# A nanobody interface on ZapB

The target is the bacterial cell division protein ZapB.

Target sequence: MNGLSGMEKFSHLEDKIYLTIELVKKLREENERLEGEVSRLRTELSQAAAGDGGGEKVNELLGEREAIQAKVEAMLDALAEIDPEIAAAVAG

Starting nanobody, numbered sequentially: EVQLVESGGGLVQPGRSLTLSCAASGFTISTAIMGWYRQAPGKQRELVAAILFKVPAYADSVKGRFTISRDNAKNSIYLQMNSLRPEDTALYYCAAWPDVKSLSYWGQGTQVTVSS

Predicted structure:
């Protein structure tokens, strides 16, 4: 850790900040897509008498959404420790 | 011990394609930010593409030509590079960030040279 030069440390921080901003935006978009898919599948299940395969898919998508939400929160928390102004802007 | 091993580089003509691979060991990539960087002679290392879960991000210079993907079962990521240009000539590095605060892990790189 302490063996990194100032230039190397600075480069890593800028790269991580950039990726965090881009990925948070894209992960929130993916969560919106997953919410839509869950809503669609629930409608299909209510219209069909058999829901076991569709119910498993809904559970899978909800789990995926939860993992994405948890990762976004962890990324924003980590970003806030580095640059609170950027973290607030991305969170808003 | 964490290792990232790139492969698939080589010399190709402009307009052709290459696929780069990166095999990870010592950790599971499924929840890590994984990515590709490149460094051309005399230039700074630059982001090419990154992926988290199934969500990719790309540098503007490669958008539409390069595709990043991951295969969690093989603990690997890939970079499909289409429509290669001389400007894509660089040493390509696989990188991993388990989160923003952890150390970055880097491979040793694989050379891609695009030349007539």
């Amino acid at each position: 850790m302490n063996g990194l030069s100032g230039m190397e440390k600075f480069s890593h921080l800028e790269d991580k900040i950039y990726l965090t901003i881009e990925l948070v935006k894209k992960l929130r978009e993916e969560n919106e897509r997953l919410e839509g898919e869950v809503s669609r599948l629930r409608t299909e299940l209510s219209q069909a008498a058999a829901g076991d395969g569709g119910g498993e898919k809904v559970n899978e998508l909800l789990g995926e959404r939860e993992a994405i939400q948890a990762k976004v929160e962890a990324m924003l928390d980590a970003l806030a420790e580095i640059d609170p102004e950027i973290a607030a802007a991305v969170a808003g | 011990e964490v290792q990232l091993v790139e492969s698939g580089g080589g010399l190709v003509q402009p307009g052709r394609s290459l696929t780069l691979s990166c095999a990870a060991s010592g950790f599971t990539i499924s929840t890590a930010i994984m990515g590709w960087y490149r460094q051309a002679p005399g230039k700074q290392r630059e982001l090419v593409a990154a992926i988290l879960f199934k969500v990719p991000a790309y540098a503007d210079s490669v958008k539409g030509r390069f595709t990043i993907s991951r295969d969690n079962a093989k603990n690997s990521i890939y970079l499909q590079m289409n429509s290669l240009r001389p400007e894509d000539t660089a040493l390509y590095y696989c990188a991993a960030w388990p989160d923003v605060k952890s150390l970055s892990y880097w491979g040793q790189g694989t050379q891609v040279t695009v030349s007539s």

All structures and outcomes here are computed predictions, unconfirmed by experiment.

## CDR2 and the edge of CDR3

The first design makes the swap L52E. The binder's Leu52, in CDR2, rests against Leu23, Leu27, Lys71 and Met75 of the target. Adding L52E should make binding weaker. The complex no longer models reliably, probably because a carboxylate is costly to bury among these mostly nonpolar neighbours. The starting nanobody remains the parent, the best design so far.

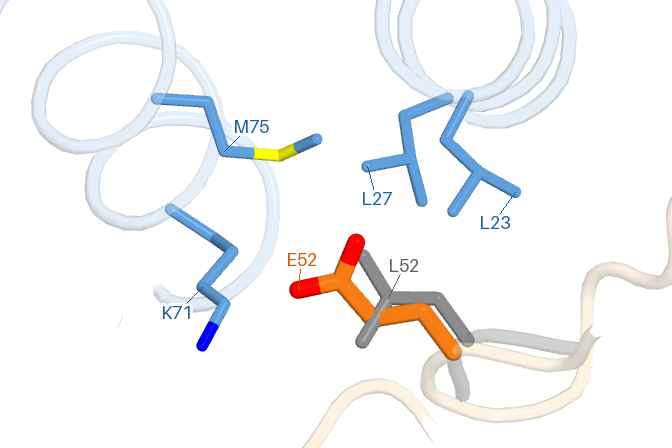
L52E is shown with the old side chain gray, the new one orange, and target residues Leu23, Leu27, Lys71 and Met75 blue. Throughout, dashed lines are the polar contacts of just the one model drawn; a bond that most other predictions lack is treated as absent in the text.

S104A removes the hydroxyl from a CDR3 serine that only grazes the target's His12 and Lys16. The swap likely leaves complex formation about the same. Alanine makes no consistent contact, suggesting that the serine contributes little, and the parent is kept.

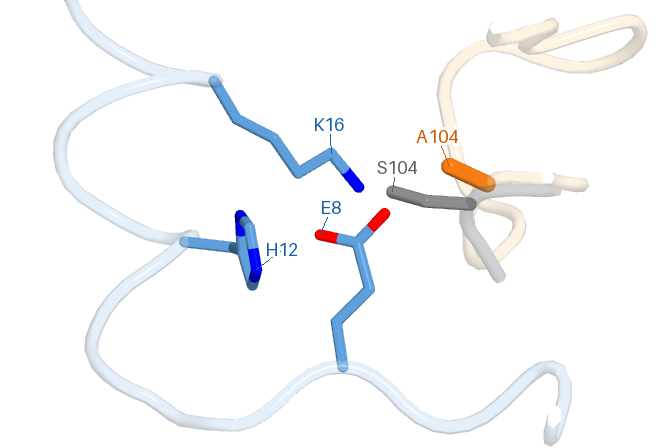
S104A is shown with target residues Glu8, His12 and Lys16.

L52E/S104Q changes both positions, the well-packed leucine and the peripheral serine. Relative to the parent, the pair seems to disfavor complex formation. No dependable pose emerges. Since L52E alone is unfavorable, there is no need to blame the glutamine.

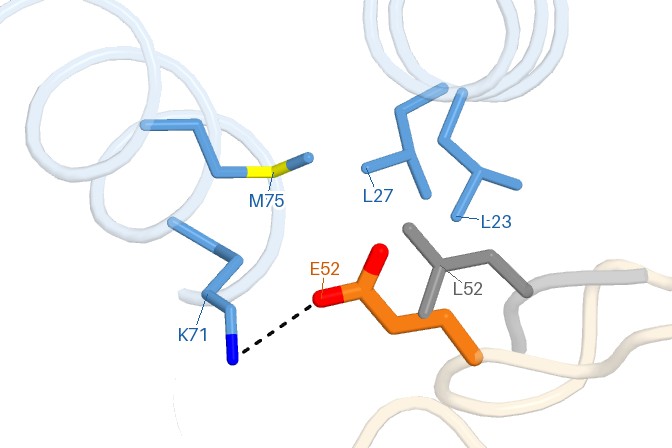
L52E is shown among the target's Leu23, Leu27, Lys71 and Met75.

## CDR1 and its neighbouring loops

I33L/S102R alters CDR1's Ile33, which touches target Leu23, and CDR3's Ser102, whose backbone hydrogen-bonds to target Lys16. Together they should weaken binding. The new contacts are uncertain: leucine may fit differently, or arginine may be repelled by Lys16, and this design cannot separate the two.

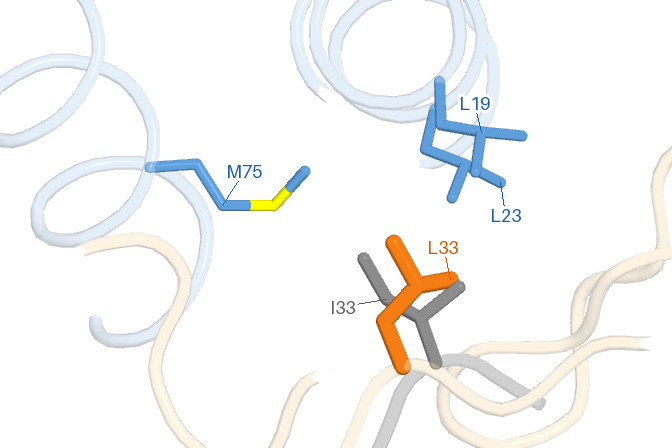
I33L is shown beside the target's Leu19, Leu23 and Met75.

I33Q puts a polar amide in place of that same isoleucine against target Leu23. It likely disfavors complex formation strongly. The binder cannot be placed with confidence, and I suspect that this spot needs a nonpolar surface, having little to offer an amide.

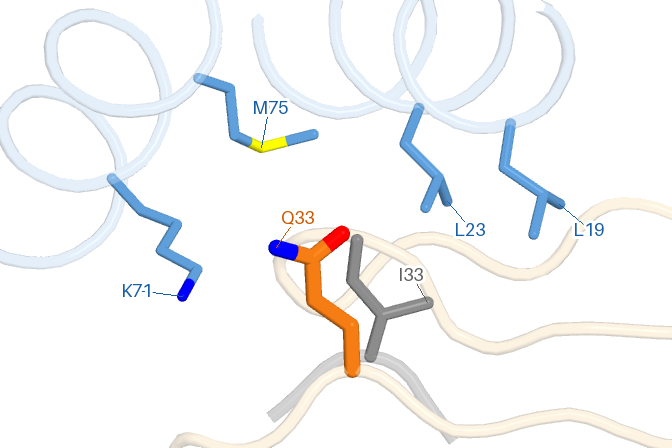
I33Q is laid onto the parent's pose near target Leu19, Leu23, Lys71 and Met75.

V55K/V100N replaces two binder valines. Val55 in CDR2 touches the target's Lys26, Leu27 and Glu30; Val100 in CDR3 touches its Thr20 and Ala78 and makes a backbone hydrogen bond to its Lys16. Compared with the parent, this design seems much less likely to form the complex. There is no trustworthy pose, but both swaps trade nonpolar packing for polar groups, and either could be costly.

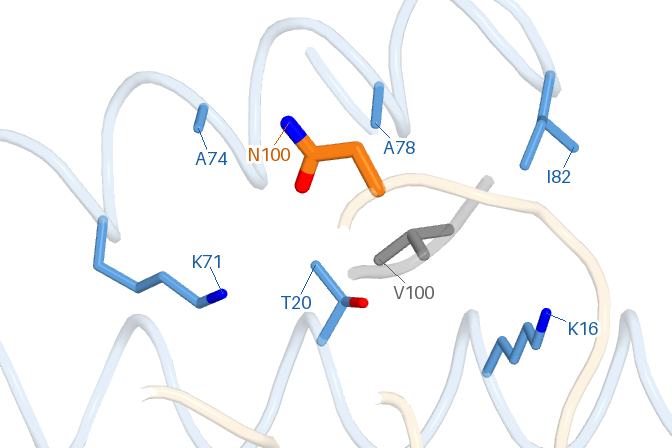
V100N is laid onto the parent's pose, with target residues including Lys16, Thr20, Ala78 and Ile82.

I33Y/V100Y brings large rings to the Ile33 site, on target Leu23, and the Val100 site, on target Thr20 and Ala78. Adding both should make binding far weaker. The pose is unresolved. Crowding is plausible, though this pair alone cannot say at which site.

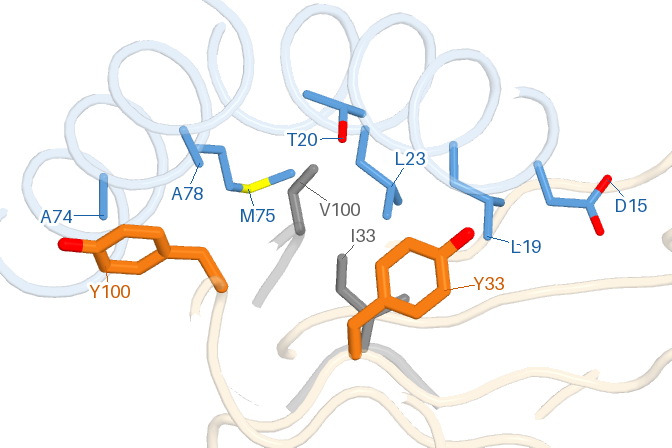
I33Y/V100Y is overlaid on the parent's pose, with target residues including Thr20, Leu23, Met75 and Ala78.

V100Y/S102G changes two CDR3 residues whose backbones hydrogen-bond to target Lys16. It likely has little effect on complex formation. Both bonds survive, and Tyr100 lies against the target's Lys16, Thr20, Met75 and Ala78, adding hydrogen bonds to Thr20 and the Lys16 backbone. Binder Pro56 also gains a backbone bond to target Lys26. The extra contacts bring no evident gain, so the parent stays. Still, tyrosine fits here, at least alongside Gly102, which points toward I33Y as the previous design's problem.

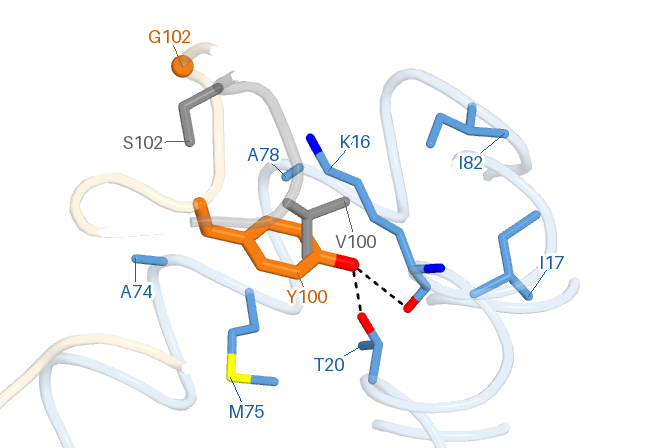
V100Y/S102G is shown with target residues including Lys16, Thr20, Met75 and Ala78.

## CDR2 and the base of CDR3

P56V/S104D changes two lightly engaged binder residues: Pro56 brushes target Lys26, and Ser104 brushes target His12 and Lys16. Relative to the parent, it seems to favor complex formation. Asp104 now hydrogen-bonds to His12 and forms a salt bridge with Lys16, while the Val56 backbone bonds to Lys26 and binder Val100 reaches target Ile82. Charge complementarity is an attractive explanation, although neither swap is tested alone. This design becomes the parent.

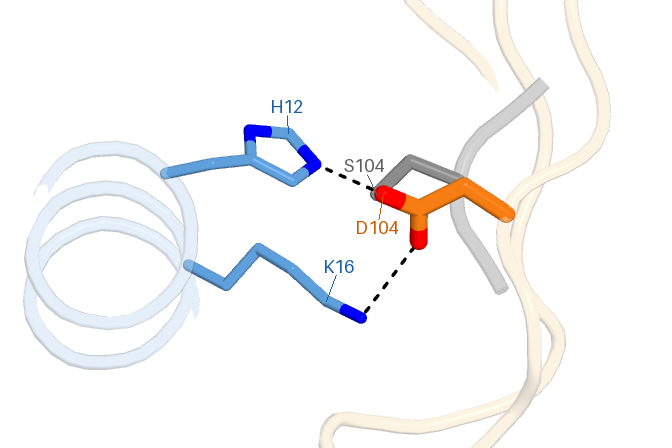
S104D is shown with the target's His12 and Lys16.

F53Q replaces a CDR2 ring that lies across the target's Leu27, Ala67, Ile68 and Lys71. The swap should make binding weaker. No reliable pose results, presumably because glutamine covers this largely nonpolar patch poorly.

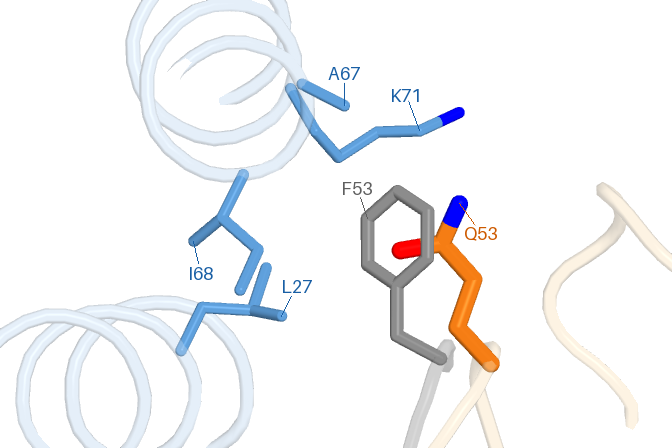
F53Q is shown against target Leu27, Ala67, Ile68 and Lys71.

F53G/V56P removes that side chain altogether and restores proline where Val56 bonds through its backbone to target Lys26. The pair likely disfavors complex formation severely. The contacts cannot be read with confidence. Losing the ring's packing is a reasonable explanation, but the proline may contribute too.

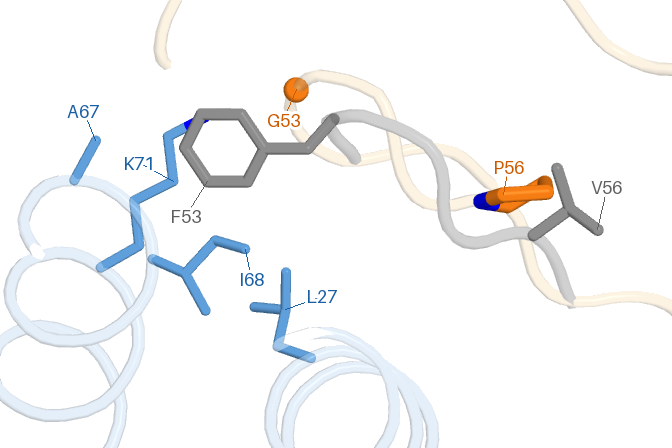
F53G/V56P is shown with target Leu27, Ala67, Ile68 and Lys71.

A57V/W97F enlarges CDR2's Ala57, which skims the target's Leu19, Glu22 and Lys26, and trims CDR3's Trp97, which rests on its Lys16 and Leu19. Against the parent, this combination appears to favor the complex. Val57 nestles against target Leu19, Leu23 and Lys26, and Phe97 keeps the tryptophan's partners. Binder Trp106 picks up target Met1, while Val56 loses its backbone bond. Better filling at position 57 may explain the gain, though the smaller ring could also help. Both swaps carry forward.

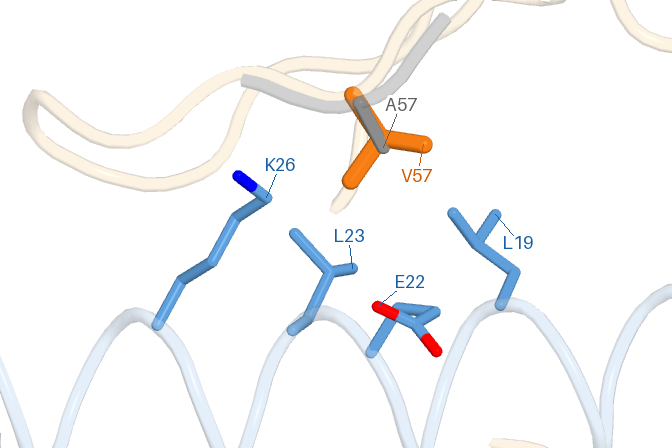
A57V is shown with target Leu19, Glu22, Leu23 and Lys26.

## Along CDR3 and across to CDR2

P98K replaces a CDR3 proline whose backbone hydrogen-bonds to target Lys71. Adding it should make binding tighter. Lys98 keeps the same bond, and binder Trp106 loses target Met1, so the contacts do not explain the gain. Perhaps the loop settles more easily without proline. This is the new parent.

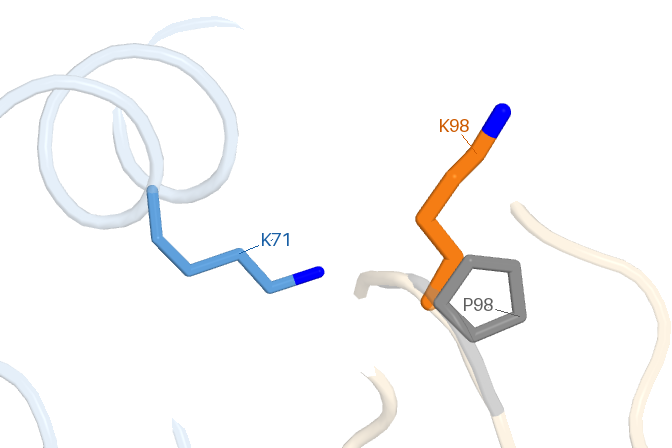
P98K is shown beside the target's Lys71.

V57A/F97G cuts back the binder's valine on target Leu19, Leu23 and Lys26 and its ring on target Lys16 and Leu19. It likely disfavors complex formation greatly. No convincing pose remains. Both swaps take packing away from Leu19, and glycine may also loosen CDR3.

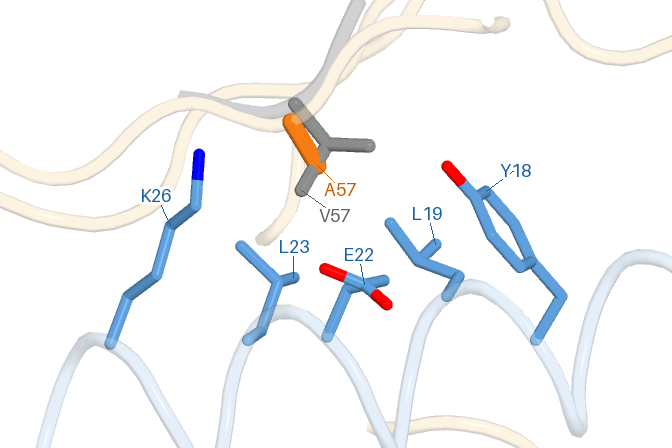
V57A is shown with target Tyr18, Leu19, Glu22, Leu23 and Lys26.

V100L/K101S changes adjacent CDR3 residues. In this parent, Val100 touches the target's Lys16, Ile17, Ala78, Leu79 and Ile82, while Lys101 lies along its Ala78 and Ile82 and forms a salt bridge with its Glu81. Relative to the parent, the pair seems to disfavor complex formation. Leu100 keeps the valine's contacts and adds target Thr20, but Ser101 hardly reaches Ala78. Binder Tyr37 also loses target His12, and binder Asp99 its backbone bond to Lys16. The missing lysine contacts are the likeliest cause, though leucine cannot be cleared.

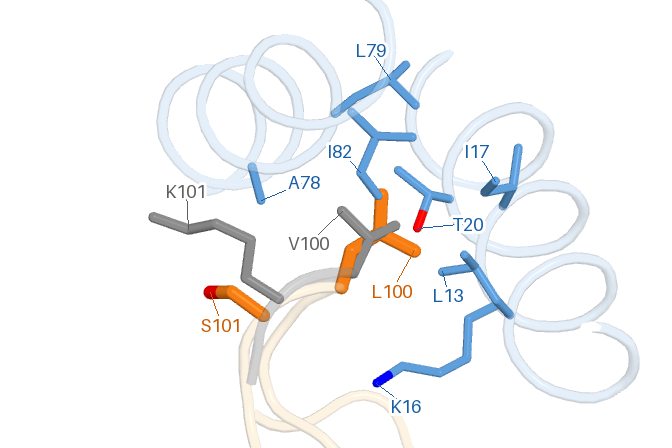
V100L/K101S is shown with target residues including Ile17, Thr20, Ala78, Leu79 and Ile82.

F53Q/K98V replaces the binder's ring on target Leu27, Ala67, Ile68 and Lys71, along with the lysine whose backbone bonds to Lys71. These swaps should make binding far weaker. Val98 keeps the backbone bond, but Gln53 only skims the ring's former partners. Lost packing probably explains part of this; the drop exceeds that of F53Q alone on an earlier parent, so Val98 may add to it.

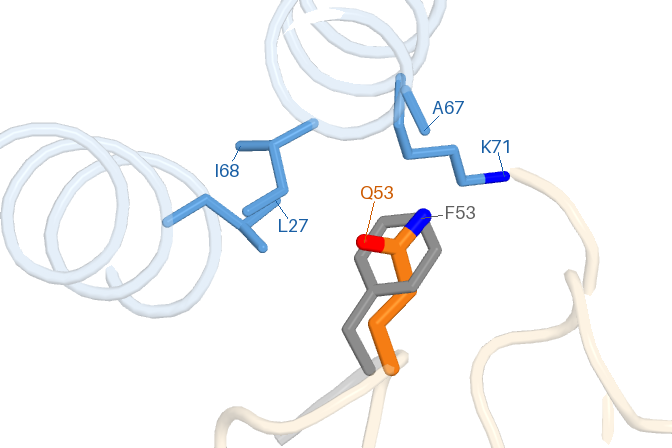
F53Q is shown facing the target's Leu27, Ala67, Ile68 and Lys71.

## The whole interface

The best design overall carries P56V/A57V/W97F/P98K/S104D. It is predicted to bind far better than the starting nanobody, with moderate confidence in the modelled interface.

Its sequence: EVQLVESGGGLVQPGRSLTLSCAASGFTISTAIMGWYRQAPGKQRELVAAILFKVVVYADSVKGRFTISRDNAKNSIYLQMNSLRPEDTALYYCAAFKDVKSLDYWGQGTQVTVSS

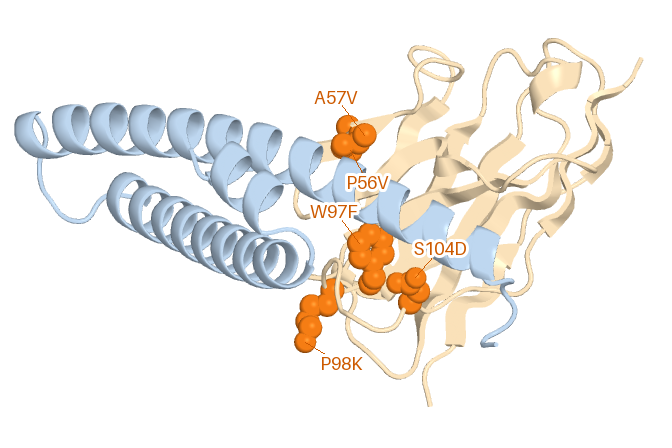
The whole complex shows the target in pale blue and the binder in pale orange, with side chains changed from the start as orange spheres.

The predictions favor a nonpolar centre on the binder: Ile33 and Leu52 over the target's Leu23 and Met75, Phe53 across its Leu27, Ala67 and Ile68, and Val57 with an aromatic residue at 97 around its Leu19. Valine serves at binder positions 55 and 100, and 100 also accepts tyrosine when paired with Gly102.

At the edges, they favor complementary charges, with binder Asp104 facing target His12 and Lys16, and binder Lys101 facing target Glu81. CDR3 holds backbone hydrogen bonds to the target's Lys16 and Lys71, and lysine is preferred to proline at 98. The predictions argue against charged or polar side chains at 33, 52 and 53, against shrinking 57 and 97 together, and, more tentatively, against a bulky ring at 33 or giving up Lys101.